Scientist: The target is competence protein CoiA from Limosilactobacillus reuteri.

Target sequence: MLIAVHNDQLVLAENAKSDMAYYCPGCGQGVILRRGKHKITHYAHKKGNDCGFSEGETLEHLKGKKQIYQWAQKHHWNPQLEVYFPTIAQRPDILLEINGHTVAVEFQCSPLSLEKLLARNEGYRQLKIPVWWILGSPYLRNLRNKKMVDYRMKLATQLVVNKKRHSA

Starting binder: MTLDEIAKLMDKMMKVYSKAYGKETKEEFEKRMESIMADALKDDPDVEVVLNPYVDPKTGLVYNYDPTIVVKL

Here is the predicted structure of the unmutated complex.
């Protein structure tokens, strides 16, 4: 996680102080500030925590999420990290404001079942929030795999073809 | 494809969506998007963008869409 609560204020992990207590905005439990020469500064839940936000966050996911956040700041899209929506039990990686519309951004770096993807899309649809899926480097290696092509085609009602097909 | 190129594409797509939201039909929205996609993808053969527009069944007007962009970071 890149955001946590201190004294009712949201604090970005890179701005956190080592001698202060931080709490998960979703579950309210205490989180540990982690720093390292080879890791992005982030918050982590304690061992044995049952919060869904403690699962499987990779270095690629943390780094890419920070890059997308900084890029959205550059474009003045008022990005917010890791906002929790209790009514649909979902937390987009980034929430943007573009031309008066709220937009959710999901950065996916690990395998996600079609069933889970559709359920998440349905949640955002109920709130009338457009969701933008950005697929990380594992999906690039699988672009030529027939199963992955079929998977992506099931994600949309209309396929937008790449440049090679358009130029033919 | 770089994050700056993704940002330019997202900005163009969000401008089209903002104009279409609650005002345009699916067909009008798709026409505008086709122009943007043709230009944006001309130099990026490894990028795929998939559109999934939604319409209000009562009005037939666009109220959401869920694009998917495949990138290397």
């Amino acid at each position: 996680m890149l955001i946590a609560v201190h004294n009712d204020q949201l604090v970005l992990a890179e701005n956190a102080k080592s001698d202060m207590a931080y709490y998960c905005p979703g579950c309210g439990q205490g989180v540990i500030l982690r720093r390292g020469k080879h890791k992005i500064t982030h918050y982590a839940h304690k061992k044995g925590n049952d919060c869904g936000f403690s699962e499987g966050e990779t270095l690629e996911h943390l780094k890419g999420k920070k890059q997308i956040y900084q890029w959205a700041q550059k474009h003045h899209w008022n990005p917010q990290l890791e906002v929790y929506f209790p009514t649909i039990a979902q937390r987009p990686d980034i929430l943007l404001e573009i031309n008066g519309h709220t937009v959710a951004v999901e950065f996916q770096c690990s395998p996600l079942s079609l069933e889970k993807l559709l359920a998440r899309n349905e949640g955002y649809r109920q709130l009338k929030i457009p969701v933008w899926w950005i697929l990380g480097s594992p999906y690039l290696r699988n672009l030529r795999n027939k199963k992955m092509v079929d998977y992506r085609m099931k994600l949309a009602t209309q396929l937008v073809v790449n440049k090679k097909r358009h130029s033919a | 494809m770089t994050l700056d190129e993704i940002a330019k594409l997202m900005d163009k797509m969000m401008k089209v969506y903002s104009k279409a939201y609650g005002k345009e039909t699916k067909e009008e929205f798709e026409k505008r998007m086709e122009s943007i996609m043709a230009d944006a993808l001309k130099d990026d053969p490894d990028v795929e963008v998939v559109l999934n527009p939604y319409v209000d069944p009562k009005t037939g007007l666009v109220y959401n869409y869920d694009p998917t962009i495949v990138v290397k970071l």

All structures and outcomes discussed here are computed predictions, and none is a measurement.

The first trial is P45A. What does the binder's proline touch, and what happens?

Colleague: Pro45 sits in a loop and only grazes the target's Lys163. The variant ranks about the same, so the starting design remains the incumbent, the best so far and the base for each trial until something outranks it. Alanine just brushes target Leu143, suggesting that this position adds little to the interface with either residue.

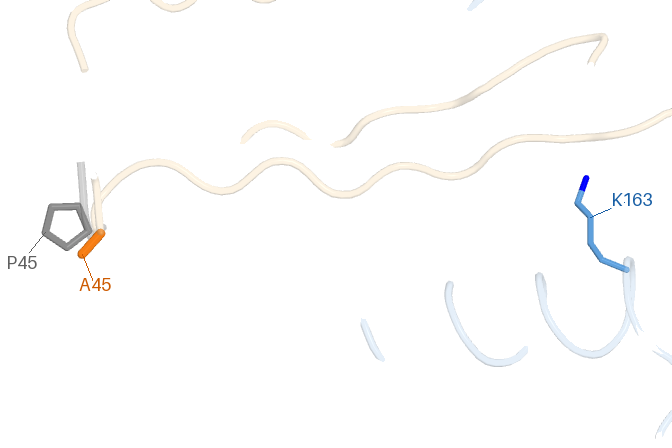
P45A is shown near target Lys163, with the old side chain gray, the new one orange and the target blue. Only one of the repeated predictions is pictured each time, with dashes for its possible hydrogen bonds; the description keeps to bonds found in a majority of the models.

Scientist: What about Y17Q with E48V?

Colleague: Tyr17, in the binder's first helix, rests against target His101 and Pro130. Glu48, in its first strand, forms a salt bridge with target Arg152. The pair ranks worse, with no reliable placement on the target. Glutamine may miss the packing that the ring provides, or valine may be too short to engage Arg152.

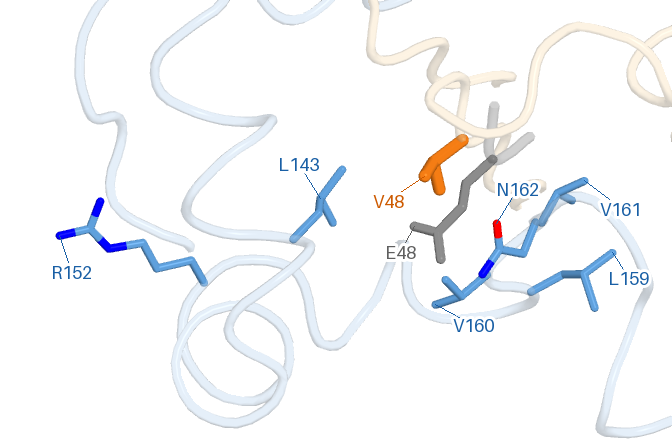
E48V is shown with target residues including Leu143, Arg152 and Leu159.

Scientist: How does the binder fare with Y17S, M37F and I69Y?

Colleague: Besides Tyr17, this changes Met37 in the binder's second helix, which has no consistent target contact, and Ile69 in its fourth strand. Ile69 lies against target Trp132 and makes backbone hydrogen bonds with target Trp133 and Leu135. This ranks worse, and the bound arrangement is uncertain. Serine may give up useful packing, or tyrosine may crowd the paired strands.

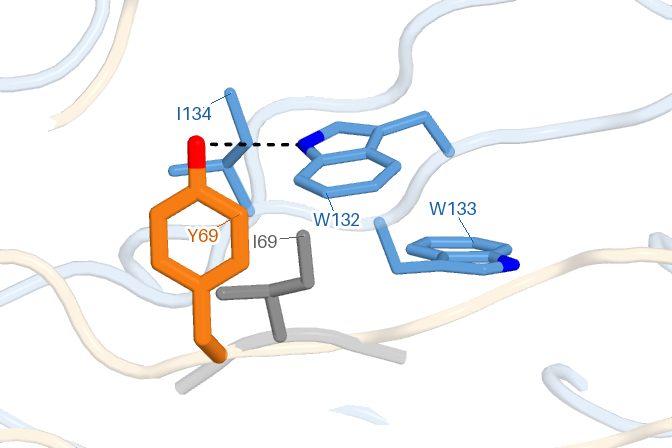
I69Y is shown beside target Trp132, Trp133 and Ile134.

Scientist: And E48K, L51F and D66E together?

Colleague: Binder Glu48 pairs with target Arg152. In the binder's loops, Leu51 skims target Gln158 and Asp66 leans on target Val131. The combination ranks worse and leaves no dependable contacts to inspect. Lysine could be repelled by Arg152, though its effect cannot be separated from the others.

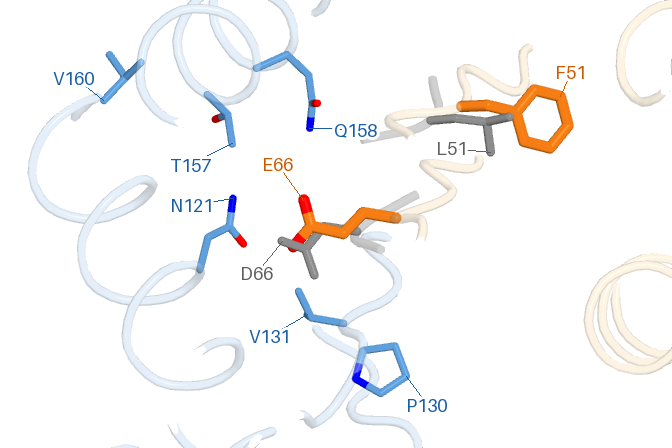
D66E and L51F are shown with target residues including Asn121, Val131 and Gln158.

Scientist: What do M10I and N52K do?

Colleague: Met10, in the binder's first helix, nestles among target Trp71, Trp77 and Trp132, while binder Asn52, in a loop, makes no lasting contact. The design ranks worse, without a convincing bound position. Isoleucine branches close to the backbone and may fit among those rings less easily than flexible methionine, but the lysine could also matter.

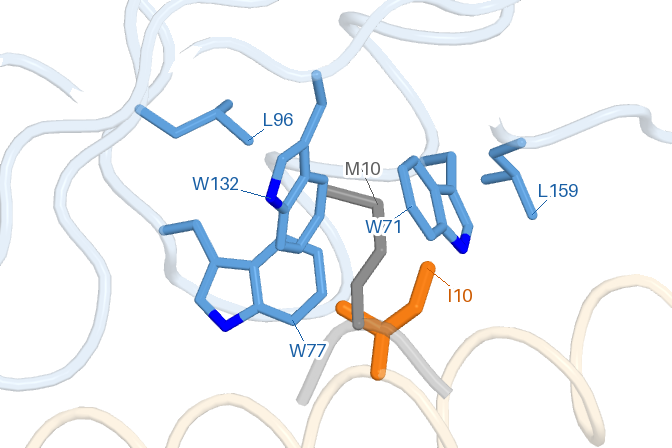
M10I is shown with target residues including Trp71, Trp77 and Trp132.

Scientist: Suppose the substitutions are Y21W, E30D and V70E.

Colleague: In the binder, loop residue Tyr21 touches target His101, Glu30 of the second helix grazes target Gln158, and Val70 of the fourth strand meets target Leu135, Leu140 and Leu143. The result ranks worse, and its placement is unresolved. Burying a negative charge among leucines is one plausible cost.

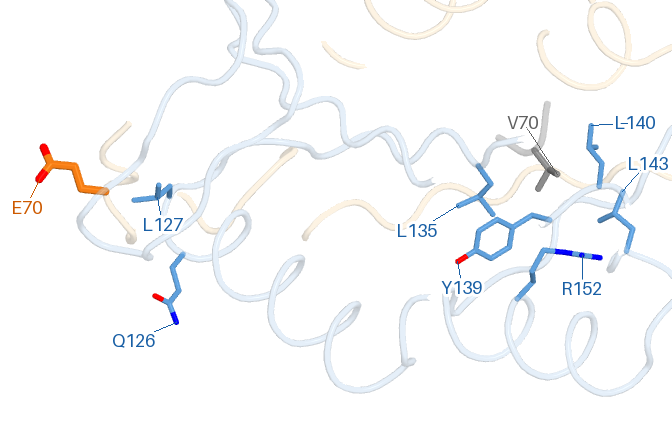
V70E is overlaid on the earlier design's pose, near target Leu135, Leu140 and Leu143.

Scientist: What about Y65R alone?

Colleague: Tyr65, in the binder's third strand, packs against target Trp132. Arginine ranks worse, and no trustworthy complex emerges. As this is a single substitution, the loss belongs to this position. A flexible, charged side chain probably replaces an aromatic ring poorly on this nonpolar surface.

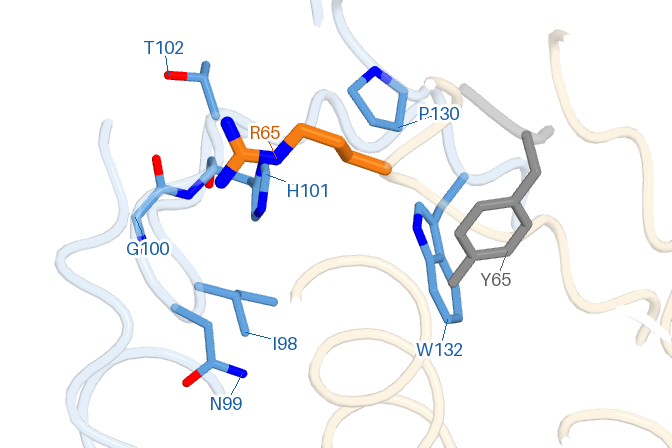
Y65R is overlaid on the earlier design's pose, near target His101, Pro130 and Trp132.

Scientist: And Y65I, accompanied by V50T?

Colleague: Along with the tyrosine beside target Trp132, this replaces Val50, which reaches target Ala156 from the binder's first strand. Again the variant ranks worse, with its contacts uncertain. Hydrophobicity alone may not suffice at position 65, although the polar threonine could be responsible instead.

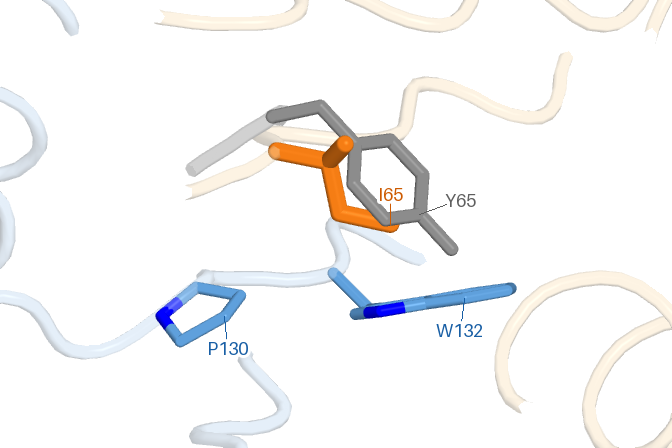
Y65I is overlaid on the earlier design's pose, beside target Pro130 and Trp132.

Scientist: How do D11S and M14L turn out?

Colleague: Both lie in the binder's first helix, where Asp11 touches target Trp77 and Met14 contacts target Ile98 and Val103. Together they rank worse, and the binder has no well-defined position. Leucine keeps the hydrophobic character but changes the shape, which may spoil the fit. Serine may also offer Trp77 less surface.

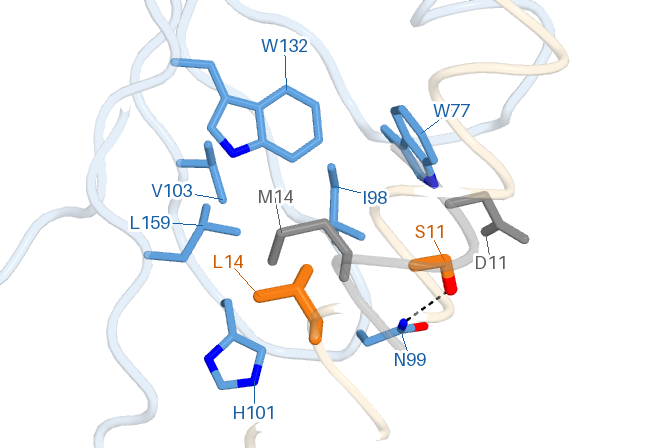
M14L and D11S are shown with target residues including Trp77, Ile98 and Val103.

Scientist: What happens with A7H and D66T?

Colleague: Ala7, in the binder's first helix, tucks against target Trp71 and His75, and binder Asp66 contacts target Val131. This trial ranks worse and yields no reliable geometry. Histidine may be too large for alanine's space, but the pair gives no separate verdict on either substitution.

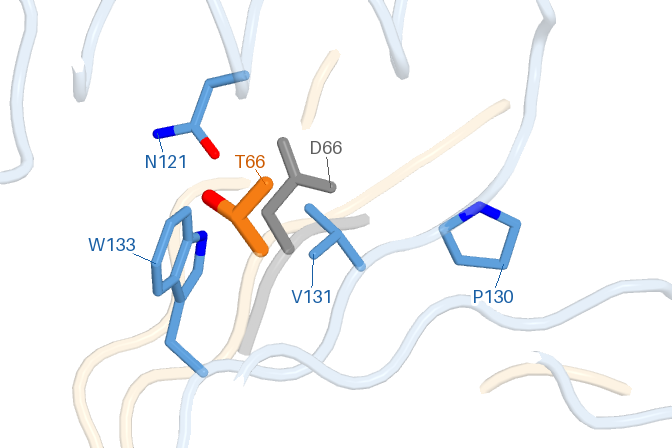
D66T is shown with target Asn121, Pro130, Val131 and Trp133.

Scientist: What does V70A do by itself?

Colleague: It shortens the binder valine that meets target Leu135, Leu140 and Leu143. The variant ranks worse than the incumbent, still the starting design, and where it sits is unclear. In this setting, alanine probably leaves too much of the leucine patch uncovered.

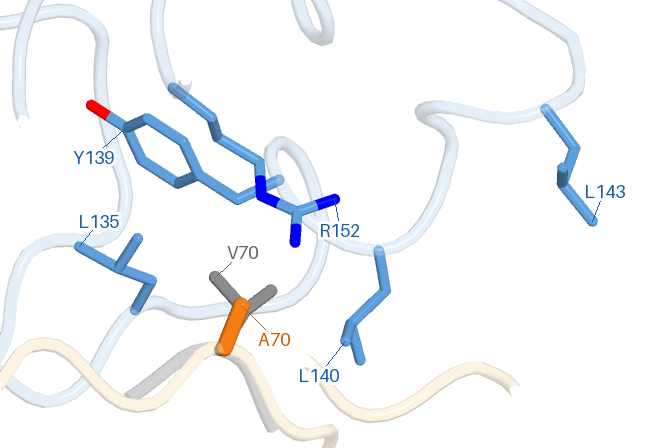
V70A is shown with target residues including Leu135, Leu140 and Leu143.

Scientist: What about E48Y alone?

Colleague: That replaces the binder glutamate paired with target Arg152. It ranks better and becomes the incumbent. Tyr48 lies against Arg152, and elsewhere binder Asp66 gains a hydrogen bond to target Asn121. The salt bridge appears dispensable, perhaps because a broad aromatic ring offers arginine a surface that neither valine nor lysine can.

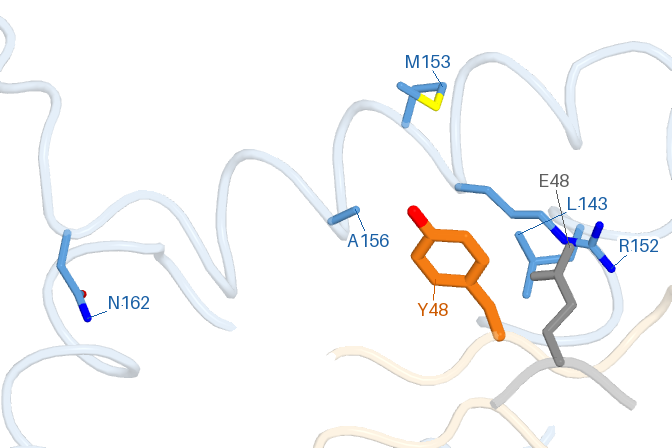
E48Y is shown with target residues including Arg152, Met153 and Ala156.

Scientist: How do L61K and D66T fare?

Colleague: Leu61, in a binder loop, has no persistent target contact, while Asp66 touches target Val131 and hydrogen bonds with target Asn121. The pair ranks better, and both substitutions join Tyr48 in the incumbent. Thr66 keeps the Val131 contact but loses Asn121, Lys61 finds no regular partner, and the binder shifts on the target. The contacts do not readily explain the gain. Threonine's success in this company does suggest that histidine is the trouble in the A7H pairing, although the backgrounds differ.

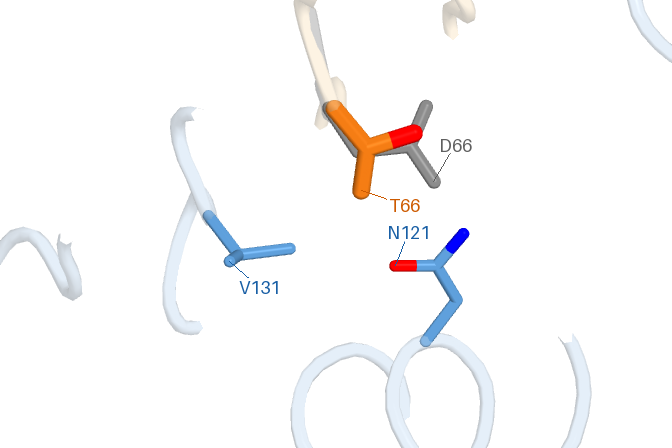
D66T is shown beside target Asn121 and Val131.

Scientist: And N64R?

Colleague: Asn64, in the binder's third strand, rests on target Lys128 and hydrogen bonds to the backbone of target Ile129. Arginine ranks far worse, with no credible placement. It probably cannot reproduce that short-range hydrogen bond, and it would bring a positive charge close to the lysine.

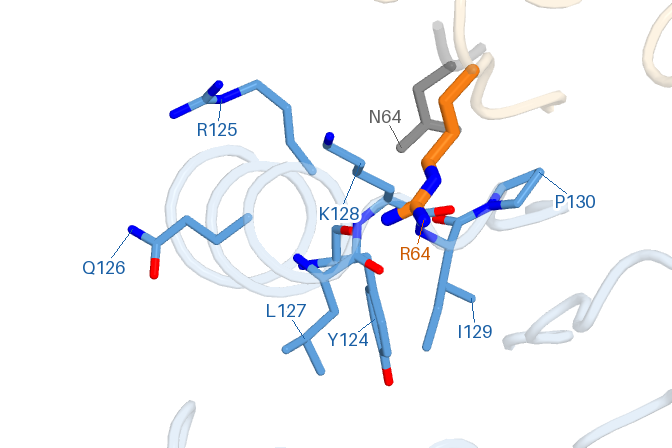
N64R is overlaid on the earlier design's pose, near target Arg125, Lys128 and Ile129.

Scientist: What comes of I69V with V70A?

Colleague: Binder Ile69 touches target Trp132 and pairs through its backbone with target Trp133 and Leu135. Binder Val70 now contacts target Leu135, Tyr139 and Leu140. This combination ranks better, and both substitutions are carried forward. Val69 keeps those contacts and adds target Ile134, Ala70 retains only Leu140, and binder Leu9 comes to rest on Trp132. Since V70A alone ranks worse in the starting design, its effect seems to depend on context. The smaller neighbour or the shifted binder may let the strand settle closer.

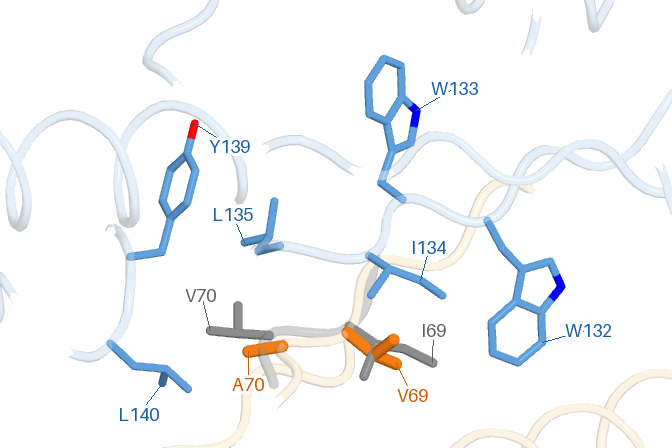
I69V and V70A are shown with target residues including Trp132, Ile134 and Leu140.

Scientist: What about K15R, Y17W and K26F?

Colleague: In the binder's first helix, Lys15 brushes target Asn99 and Tyr17 sits against target His101 and Pro130. Lys26, in its second helix, touches target Lys163 despite their like charges. The trio ranks far worse, and the complex is poorly defined. Tryptophan may be too bulky for tyrosine's place. The Y17Q and Y17S trials point the same way, toward keeping tyrosine, though none isolates the position.

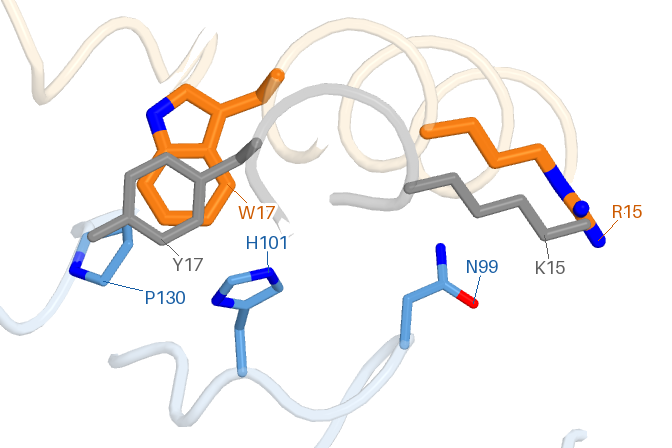
Y17W and K15R are shown with target Asn99, His101 and Pro130.

Scientist: How about L9K with K15L?

Colleague: Leu9, in the binder's first helix, contacts target Trp132, and binder Lys15 only skims target Asn99. The outcome is a far worse rank, with no dependable arrangement. A charge beside Trp132 may disrupt the hydrophobic packing, although leucine at position 15 could contribute.

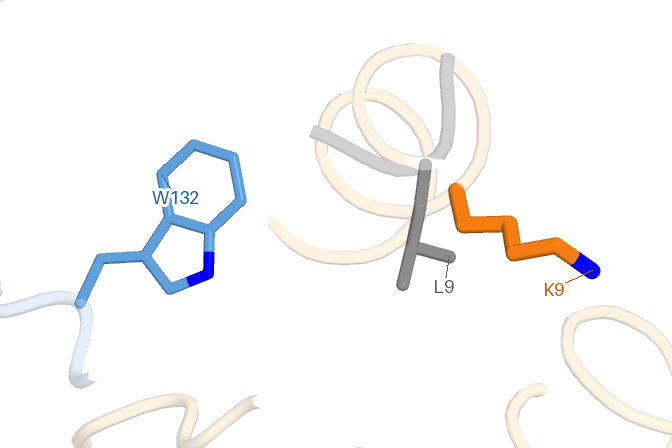
L9K is shown beside target Trp132.

Scientist: And K15Q, V50R and Y65F?

Colleague: Binder Lys15 grazes target Asn99, Val50 now hardly reaches target Ala156, and Tyr65 lies on target Pro130 and Trp132. The design ranks better and takes over as the incumbent. Gln15 remains marginal, Arg50 forms a salt bridge with target Asp150, and Phe65 keeps only Pro130. Elsewhere, binder Tyr48 gains target Lys146 and Val149, and binder Asn52 meets target Met153, while binder Leu9 and Tyr21 lose target Trp132 and His101, respectively. The charge pair and the packing around it plausibly outweigh those losses, but no single substitution can take the credit.

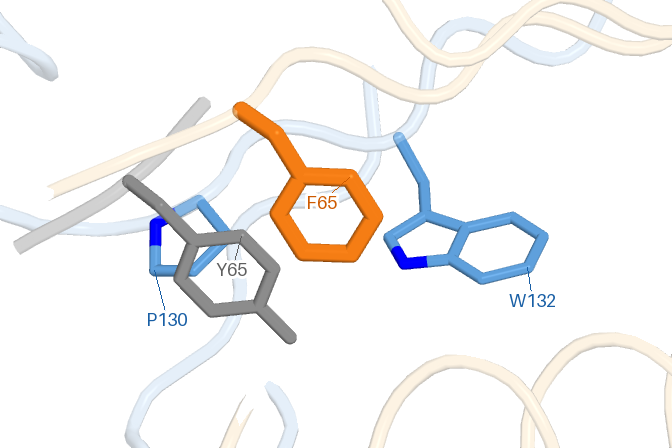
Y65F is shown beside target Pro130 and Trp132.

Scientist: Which design is best overall?

Colleague: This incumbent, carrying K15Q, E48Y, V50R, L61K, Y65F, D66T, I69V and V70A. It ranks far better than the start, and its interface is predicted with confidence.

Final binder: MTLDEIAKLMDKMMQVYSKAYGKETKEEFEKRMESIMADALKDDPDVYVRLNPYVDPKTGKVYNFTPTVAVKL

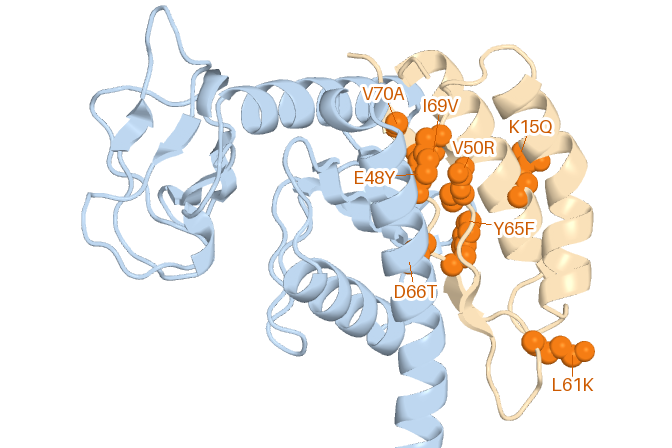
The final complex is shown with the target pale blue, the binder pale orange and the side chains that differ from the start as orange spheres.

Scientist: So what does this target want from a binder?

Colleague: The predictions favor a helix with a nonpolar face, alongside a strand that pairs with the target's own. On the binder's helix, small Ala7 fits against target Trp71 and His75, flexible Met10 lies among the target's tryptophans, Met14 reaches target Ile98 and Val103, and Tyr17 covers target His101 and Pro130. Binder Pro67, Val69 and Val71 make backbone hydrogen bonds to target Trp133 and Leu135, with compact nonpolar side chains favored at 69 and 70.

Leading into that strand, the favored binder keeps Asn64 for its hydrogen bond to target Ile129, an aromatic ring at 65, and threonine at 66 against target Val131. On its first strand, tyrosine at 48 and arginine at 50 both engage target Asp150.

The predictions disfavor arginine at binder positions 64 and 65. Less certainly, because those trials combine substitutions, they disfavor charges at 9 and 70, bulk at 7 and 69, and replacing Met10, Met14 or Tyr17. Shrinking position 70 is unfavorable in the starting design yet part of a later gain, so a substitution is best judged together with its surroundings.